# Shaping a nanobody against a TIGR02444 family protein

This site asks a binder to cover exposed leucines and aromatic rings while accommodating the glutamates, glutamines and arginines around them. It lies mostly on helices of a TIGR02444 family protein from Aliidiomarina, and the binder is a nanobody. Every structure and effect described here comes from computation, not measurement.

Target sequence: MAGTKRDSTSAAKRGLSYQTLWQAALQIYQEPGMQARLIAAQDNAGDNVNLALLQIYLQRQGNALSEAQFSQLAASLQPFSAQHTGQLRKLRRELLASEALDEKSRQQLKEHLLAAELTLEAVEQRLLVDLYNQL

Starting nanobody: QVQLVESGGGLVQAGGSLRLSCVVSGSIFIHYQVGWYRQAPGKQRELVAAINSEENTYYVDSVKGRFTISKDNAKKTVYLQMNSLKPEDTADYFCNLGYPYSSGYHVWGQGTQVTVSS

Modelled complex:
């Protein structure tokens, strides 16, 4: 696949860092009603919470993503999220409900699955930042 | 079982300092994101400070410059150093393990009370 060509001025970084999005997303997520709104959008429409938080952050900066840009980012994120993070969550729920597990094994698996899921969620946010900066 | 145990709360005069500790049981501490939350009577629980696995930190505006979050991976402990305490910092303080803006798993501690008198 051929790479996109741009002059050095158009290649200038948009300047979003992982730390900046992480901090802004935490602040937005704590606002009254925001958690419920974002979880409902995820449950009802399949919206990616990290992308929704990025859009809110950008809107407040006067730099909202266009519908096309938003859709492009959503489409780029969806394969990773569906194939990895989503599958891990599904596995966690099914495995931890299994009657084959004794309680000691259940608690050990719960700990490891939590750590893996948290790692994947962080990876998704970093991926989003990279994709945004390459628009 | 992953458990979080807070300590270090108490009664302190305005302008004083306290250090809260959150000891996390479990083998995978280094990968965790930990937040300190507080809840005053009749108020919603609010995030005060957070530290992620890369040691990036977050502080709510009302505590910036006064509070410092840190962790000790060897002791599996997250600290909240609270300086220049004000009466409005009076609350129950809770540590939480989890990714705050996802539907993922969260673990809460039992809490520790901080009371700041005038």
């Amino acid at each position: 696949m051929a790479g996109t060509k741009r002059d050095s001025t158009s290649a200038a970084k948009r300047g979003l860092s992982y730390q900046t999005l992480w901090q802004a997303a935490l602040q937005i997520y704590q606002e009254p009603g925001m958690q419920a709104r974002l979880i409902a959008a995820q449950d009802n429409a399949g919206d990616n919470v990290n992308l929704a938080l990025l859009q809110i952050y950008l809107q407040r900066q006067g730099n909202a993503l266009s519908e096309a840009q938003f859709s492009q980012l959503a489409a780029s994120l969806q394969p990773f999220s569906a194939q990895h993070t989503g599958q891990l969550r599904k596995l966690r729920r099914e495995l931890l409900a299994s009657e084959a597990l004794d309680e000691k094994s259940r608690q050990q698996l719960k700990e490891h699955l939590l750590a893996a899921e948290l790692t994947l969620e962080a990876v998704e946010q970093r991926l989003l930042v990279d994709l945004y900066n390459q628009l | 079982q992953v458990q979080l145990v807070e300590s270090g709360g108490g009664l302190v005069q305005a302008g004083g300092s306290l250090r809260l500790s959150c000891v996390v049981s479990g083998s995978i501490f280094i990968h965790y994101q930990v937040g300190w939350y507080r809840q005053a009577p009749g108020k919603q629980r609010e995030l005060v400070a957070a530290i992620n696995s890369e040691e990036n930190t977050y502080y709510v505006d009302s505590v910036k410059g006064r509070f410092t979050i840190s962790k000790d991976n060897a002791k599996k402990t997250v600290y909240l150093q609270m300086n220049s305490l004000k009466p409005e910092d009076t609350a129950d303080y809770f540590c939480n393990l989890g990714y705050p803006y996802s539907s993922g798993y969260h673990v809460w501690g039992q809490g520790t009370q901080v009371t700041v008198s005038s």

Residues are numbered sequentially along each chain, not by an antibody scheme. Each mutant is made from, and compared with, the working design, meaning the best so far. All changes are in the nanobody, whose binding loops are CDR1, CDR2 and CDR3.

## 1. L97R

What happens when L97R puts a positive charge in CDR3?

Predicted affinity decreases. Leu97 rests against the target's Leu114, whereas arginine finds no stable partner. A charged group is probably a poor substitute beside this nonpolar surface. Leucine stays.

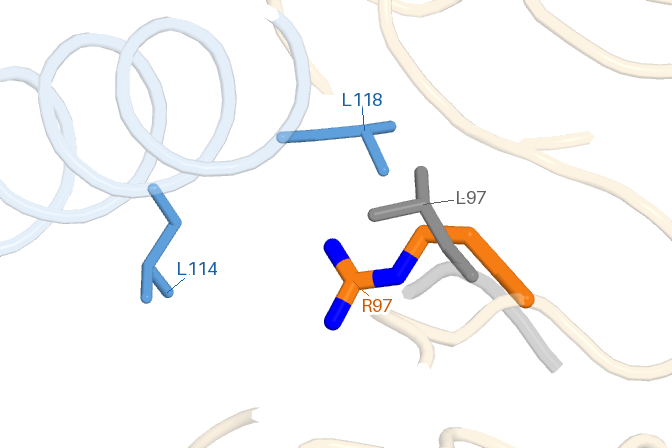
L97R near target Leu114 and Leu118, with the old side chain gray, the new one orange and target residues blue. Dashes in these pictures mark polar contacts in a single prediction; the discussion ignores those that don't recur across predictions.

## 2. E54L

How does E54L, which removes a charge from CDR2, affect the interface?

Predicted affinity holds about level. Glu54 forms a salt bridge with the target's Arg126, which leucine only grazes. Either the bridge contributes little, or new hydrogen bonds from nanobody residues 57 and 58 offset its loss. Glutamate is retained.

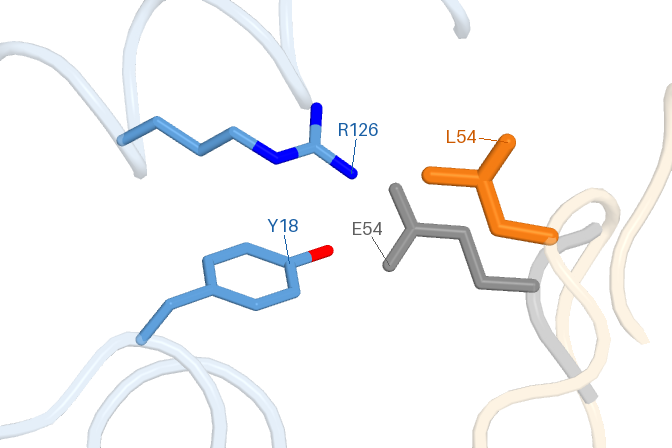
E54L beside target Tyr18 and Arg126.

## 3. Y58L

What follows when Y58L replaces a CDR2 ring with a branched side chain?

The change is expected to enhance affinity. Tyr58 touches the target's Trp22, Gln23, Leu26 and Gln27, while leucine reaches only the first two. Elsewhere, the nanobody's Tyr37 meets target Gln30, and its Tyr99 and Pro100 shift onto target Leu114. The smaller side chain may let the nanobody settle differently. Y58L joins the working design.

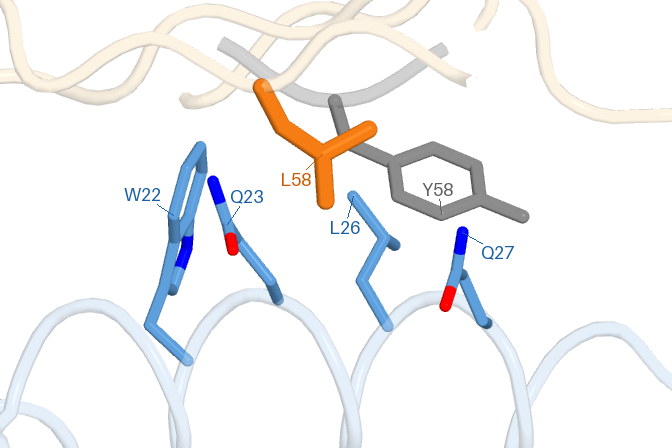
Y58L among target Trp22, Gln23, Leu26 and Gln27.

## 4. Q33N

Does it matter if Q33N shortens a CDR1 amide by one carbon?

The modelled affinity hardly moves. Gln33 lies against the target's Trp22 and hydrogen-bonds to it, while asparagine just brushes Trp22 and Leu118. A new bond from nanobody Tyr32 to the backbone of target Glu111 may compensate. Glutamine remains.

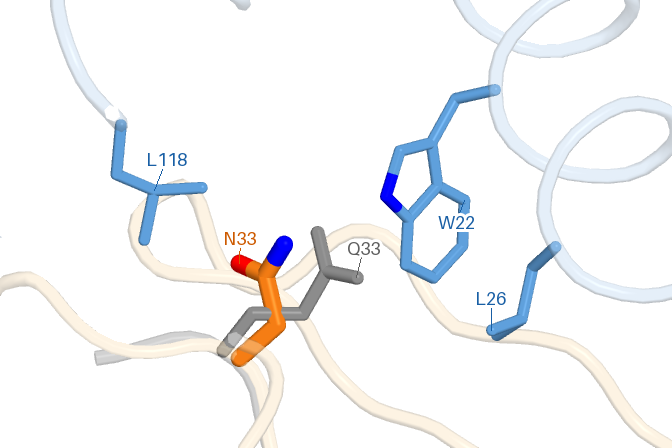
Q33N with target Trp22, Leu26 and Leu118.

## 5. G104S

What is the effect of G104S, which gives a CDR3 glycine a side chain?

Predicted affinity decreases sharply. The Gly104 backbone hydrogen-bonds to the target's Gln35, but serine holds no lasting contact. Nanobody Tyr99 and Pro100 also leave target Leu114. Glycine permits backbone angles that are difficult for other residues, so serine may distort the loop. The change is dropped.

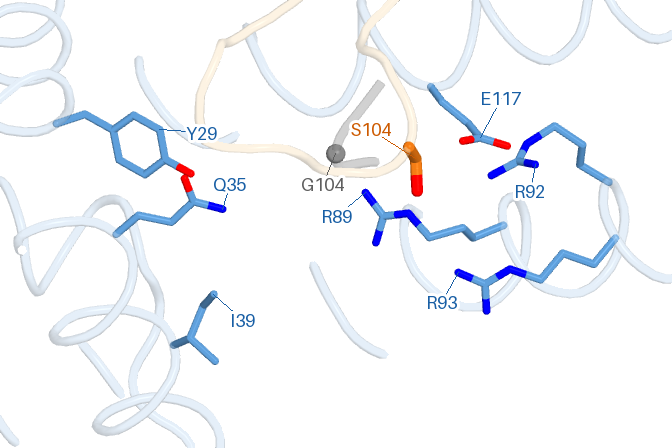
G104S with nearby target residues, including Tyr29, Gln35 and Ile39.

## 6. A50L and T57W

How does the design respond when A50L and T57W both add bulk to CDR2?

The pair is expected to reduce affinity greatly. Leu50 keeps alanine's contact with the target's Trp22 and adds Leu26, which nanobody Leu47 no longer reaches. Trp57 loses threonine's backbone hydrogen bond to target Gln23 and gains no consistent partner. Crowding is plausible, but neither change can be blamed individually. Both are discarded.

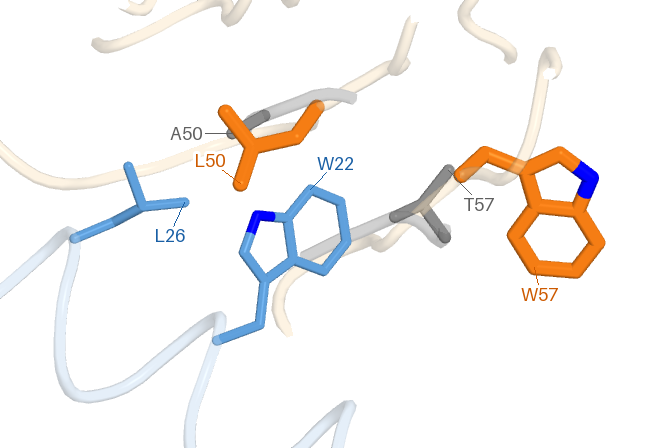
A50L and T57W, with target Trp22 and Leu26.

## 7. N56I and P100A

What comes of combining N56I in CDR2 with P100A in CDR3?

Together they increase predicted affinity. Asn56 touches only the target's Trp22, whereas isoleucine spans Tyr18, Gln19 and Trp22, a reasonable setting for a nonpolar side chain. Pro100 contacts target Leu114, Glu117 and Leu118; alanine sits against Glu117 and Glu121. Nanobody Leu58 also reaches target Leu26. The credit cannot be divided between the changes, and both enter the working design.

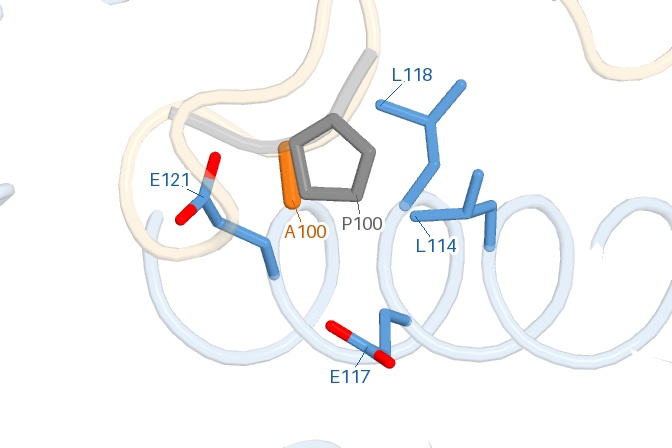
P100A beside target Leu114, Glu117, Leu118 and Glu121.

## 8. A100M

How does a long, flexible side chain fare at this CDR3 position in A100M?

Affinity is predicted to decrease. Methionine touches the target's Leu114, Glu117 and Leu118, as proline did, but gives up alanine's contact with Glu121. Reaching the leucines apparently does not make up for the extra bulk. Alanine stays.

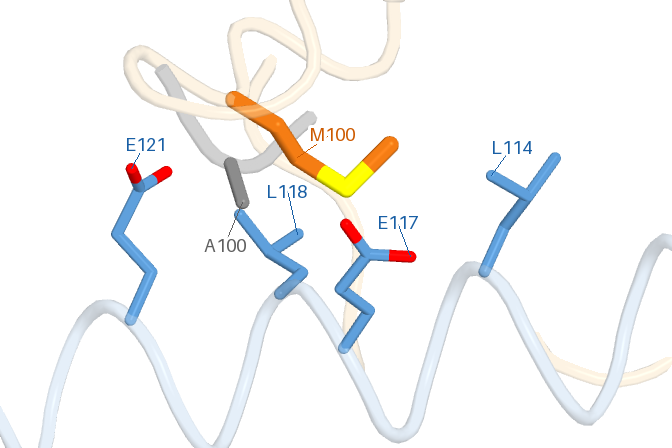
A100M with target Leu114, Glu117, Leu118 and Glu121.

## 9. A100V

What about A100V, with a compact, branched side chain?

This change is also expected to reduce affinity. Valine keeps the target's Glu117 and Glu121 and adds Leu118, but nanobody Tyr32 loses its hydrogen bond to target Glu111. Taken with methionine, this suggests that larger side chains disturb the fit here. The working design keeps Ala100.

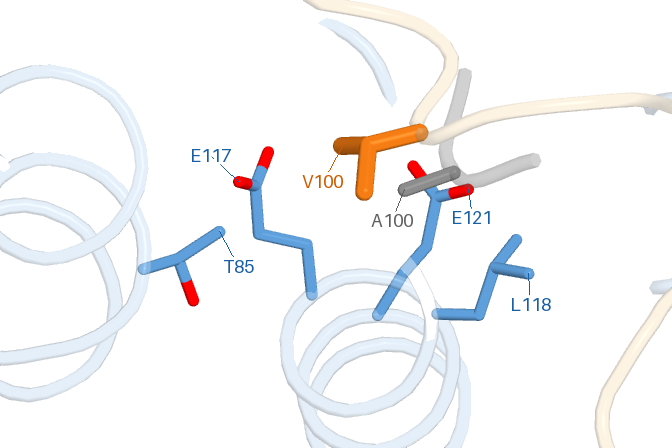
A100V near target Thr85, Glu117, Leu118 and Glu121.

## 10. Y32W

What does Y32W do by enlarging a CDR1 ring?

It leaves predicted affinity about the same. Tyr32 hydrogen-bonds to the target's Glu111, while tryptophan merely skims Leu118. That bond seems dispensable, which argues against its loss alone explaining the valine mutant. Tyrosine is kept.

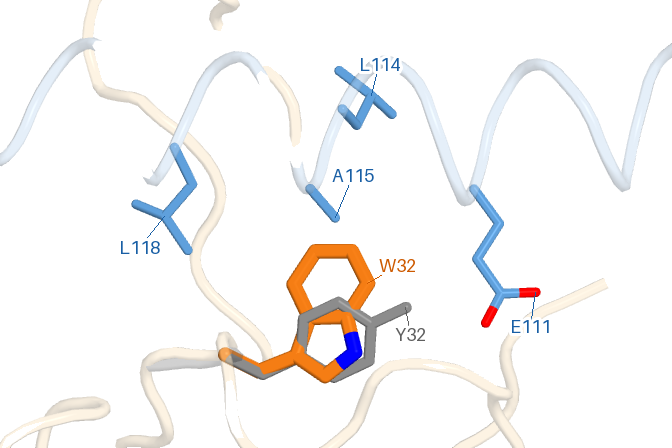
Y32W with target Glu111, Leu114, Ala115 and Leu118.

## 11. Y105L

How does Y105L, which removes a ring and its hydroxyl from CDR3, turn out?

No clear shift in affinity is predicted. Tyr105 lies along the target's Lys110 and Leu114 and hydrogen-bonds to the lysine. Leucine keeps only Leu114, suggesting that the lysine contact adds little. The change is not adopted.

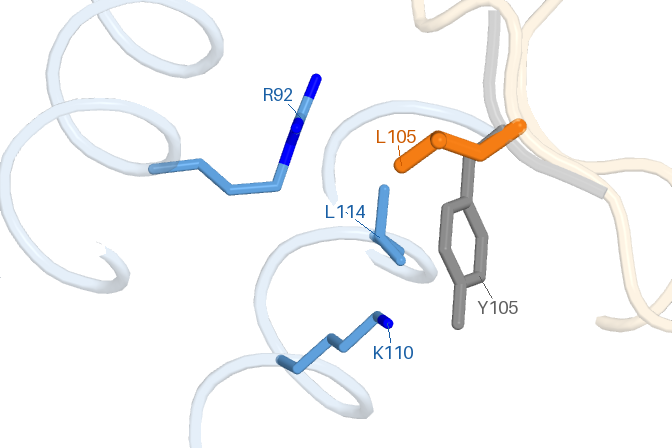
Y105L near target Arg92, Lys110 and Leu114.

## 12. Y32H

What happens with a smaller, polar ring in CDR1, as in Y32H?

Expected affinity is essentially unchanged. Like tryptophan, histidine gives up the bond to the target's Glu111 and makes only glancing contact with Leu118. The position appears tolerant of different rings, and Tyr32 remains.

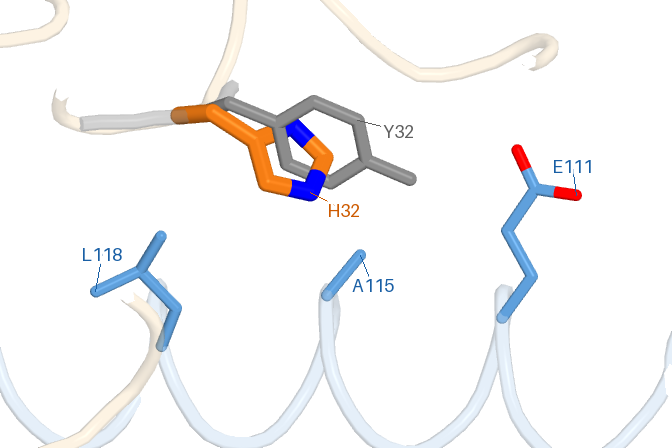
Y32H beside target Glu111, Ala115 and Leu118.

## 13. Y101F

What is the result when Y101F takes a hydroxyl out of CDR3?

Predicted affinity increases. Both rings nestle among the target's Ala25, Leu26, Tyr29, Leu53 and Glu121, and both residues make backbone hydrogen bonds to Tyr29 and Glu121. Phenylalanine loses tyrosine's bond to the target's Leu26 backbone, while nanobody Ser102 gains contact with target Val49. In this largely nonpolar pocket, burying a hydroxyl may cost more than its bond returns. Y101F is carried forward.

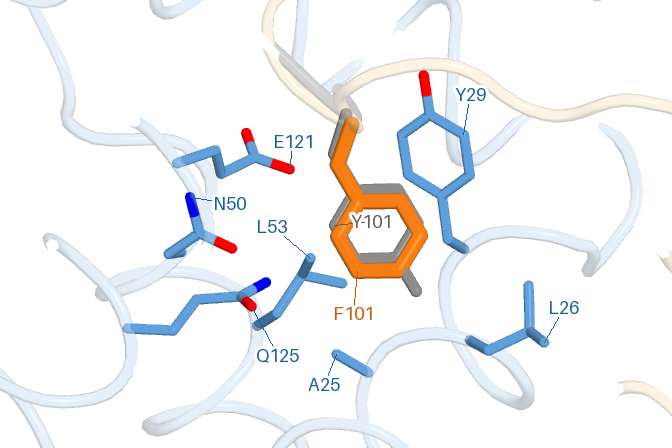
Y101F among target residues including Ala25, Leu26, Tyr29, Leu53 and Glu121.

## 14. L58F and Y99L

What if L58F adds a ring to CDR2 while Y99L removes one from CDR3?

The combination is expected to reduce affinity. Leu58 now touches the target's Trp22, Gln23, Leu26 and Gln27, and phenylalanine keeps only the glutamines. Leu99 meets target Leu114 just as tyrosine does. The lost nonpolar contacts at 58 would fit the earlier preference for leucine over tyrosine, though this mutant does not isolate them. Neither change is kept.

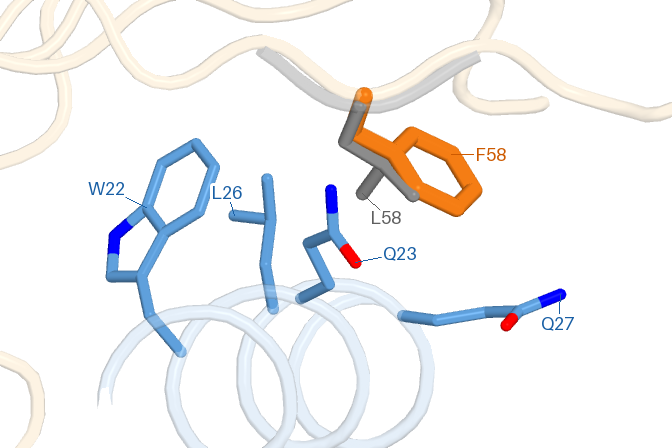
L58F with target Trp22, Gln23, Leu26 and Gln27.

## 15. Q33N

How does Q33N behave in CDR1 now that the working design has moved on?

Once more, predicted affinity stays about where it is. Asparagine preserves glutamine's contact with the target's Leu118 but loses the hydrogen bond to Trp22. Two similar results suggest that this bond is not essential. Gln33 stays.

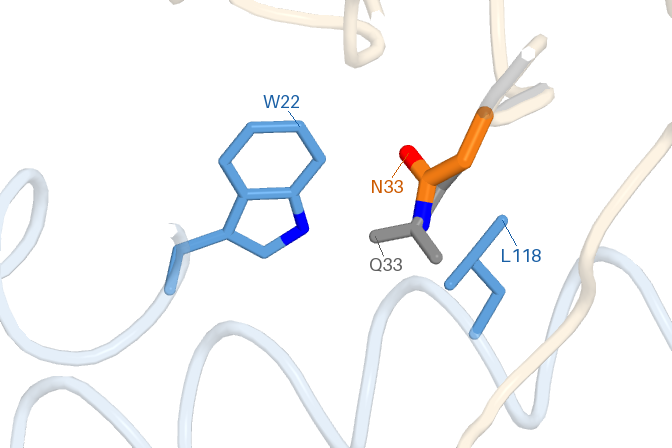
Q33N beside target Trp22 and Leu118.

## The final design

The best design overall carries N56I, Y58L, P100A and Y101F. Its predicted affinity is far higher than that of the starting nanobody, and its interface is modelled with confidence.

Final nanobody: QVQLVESGGGLVQAGGSLRLSCVVSGSIFIHYQVGWYRQAPGKQRELVAAINSEEITLYVDSVKGRFTISKDNAKKTVYLQMNSLKPEDTADYFCNLGYAFSSGYHVWGQGTQVTVSS

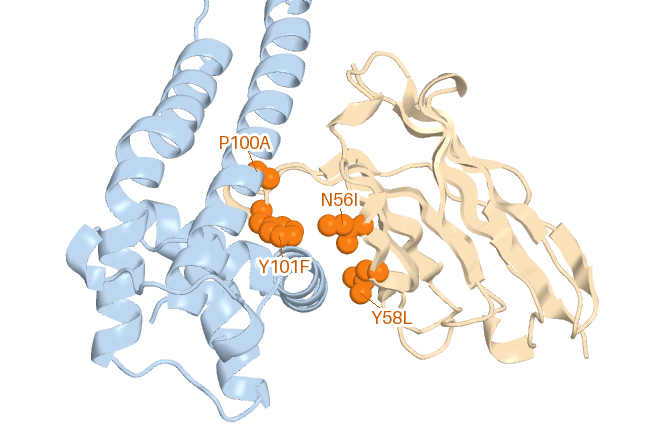
The final complex, with the target pale blue, the nanobody pale orange and side chains that differ from the start as orange spheres.

## What this target wants

The predictions favor nonpolar side chains of suitable size. In CDR2, Ile56 and Leu58 cover the target's helical face around Trp22, and leucine does better than tyrosine at 58. In CDR3, they favor phenylalanine at 101 for the pocket lined by target Ala25, Leu26, Tyr29 and Leu53. They also favor a small alanine at 100 and glycine at 104, whose backbone bonds to target Gln35.

Several side-chain polar contacts appear to matter less, since nanobody positions 32, 33, 54 and 105 each tolerate the changes tried. The predictions argue against arginine in place of Leu97, methionine or valine at 100, serine at 104, and the pairs A50L with T57W and L58F with Y99L.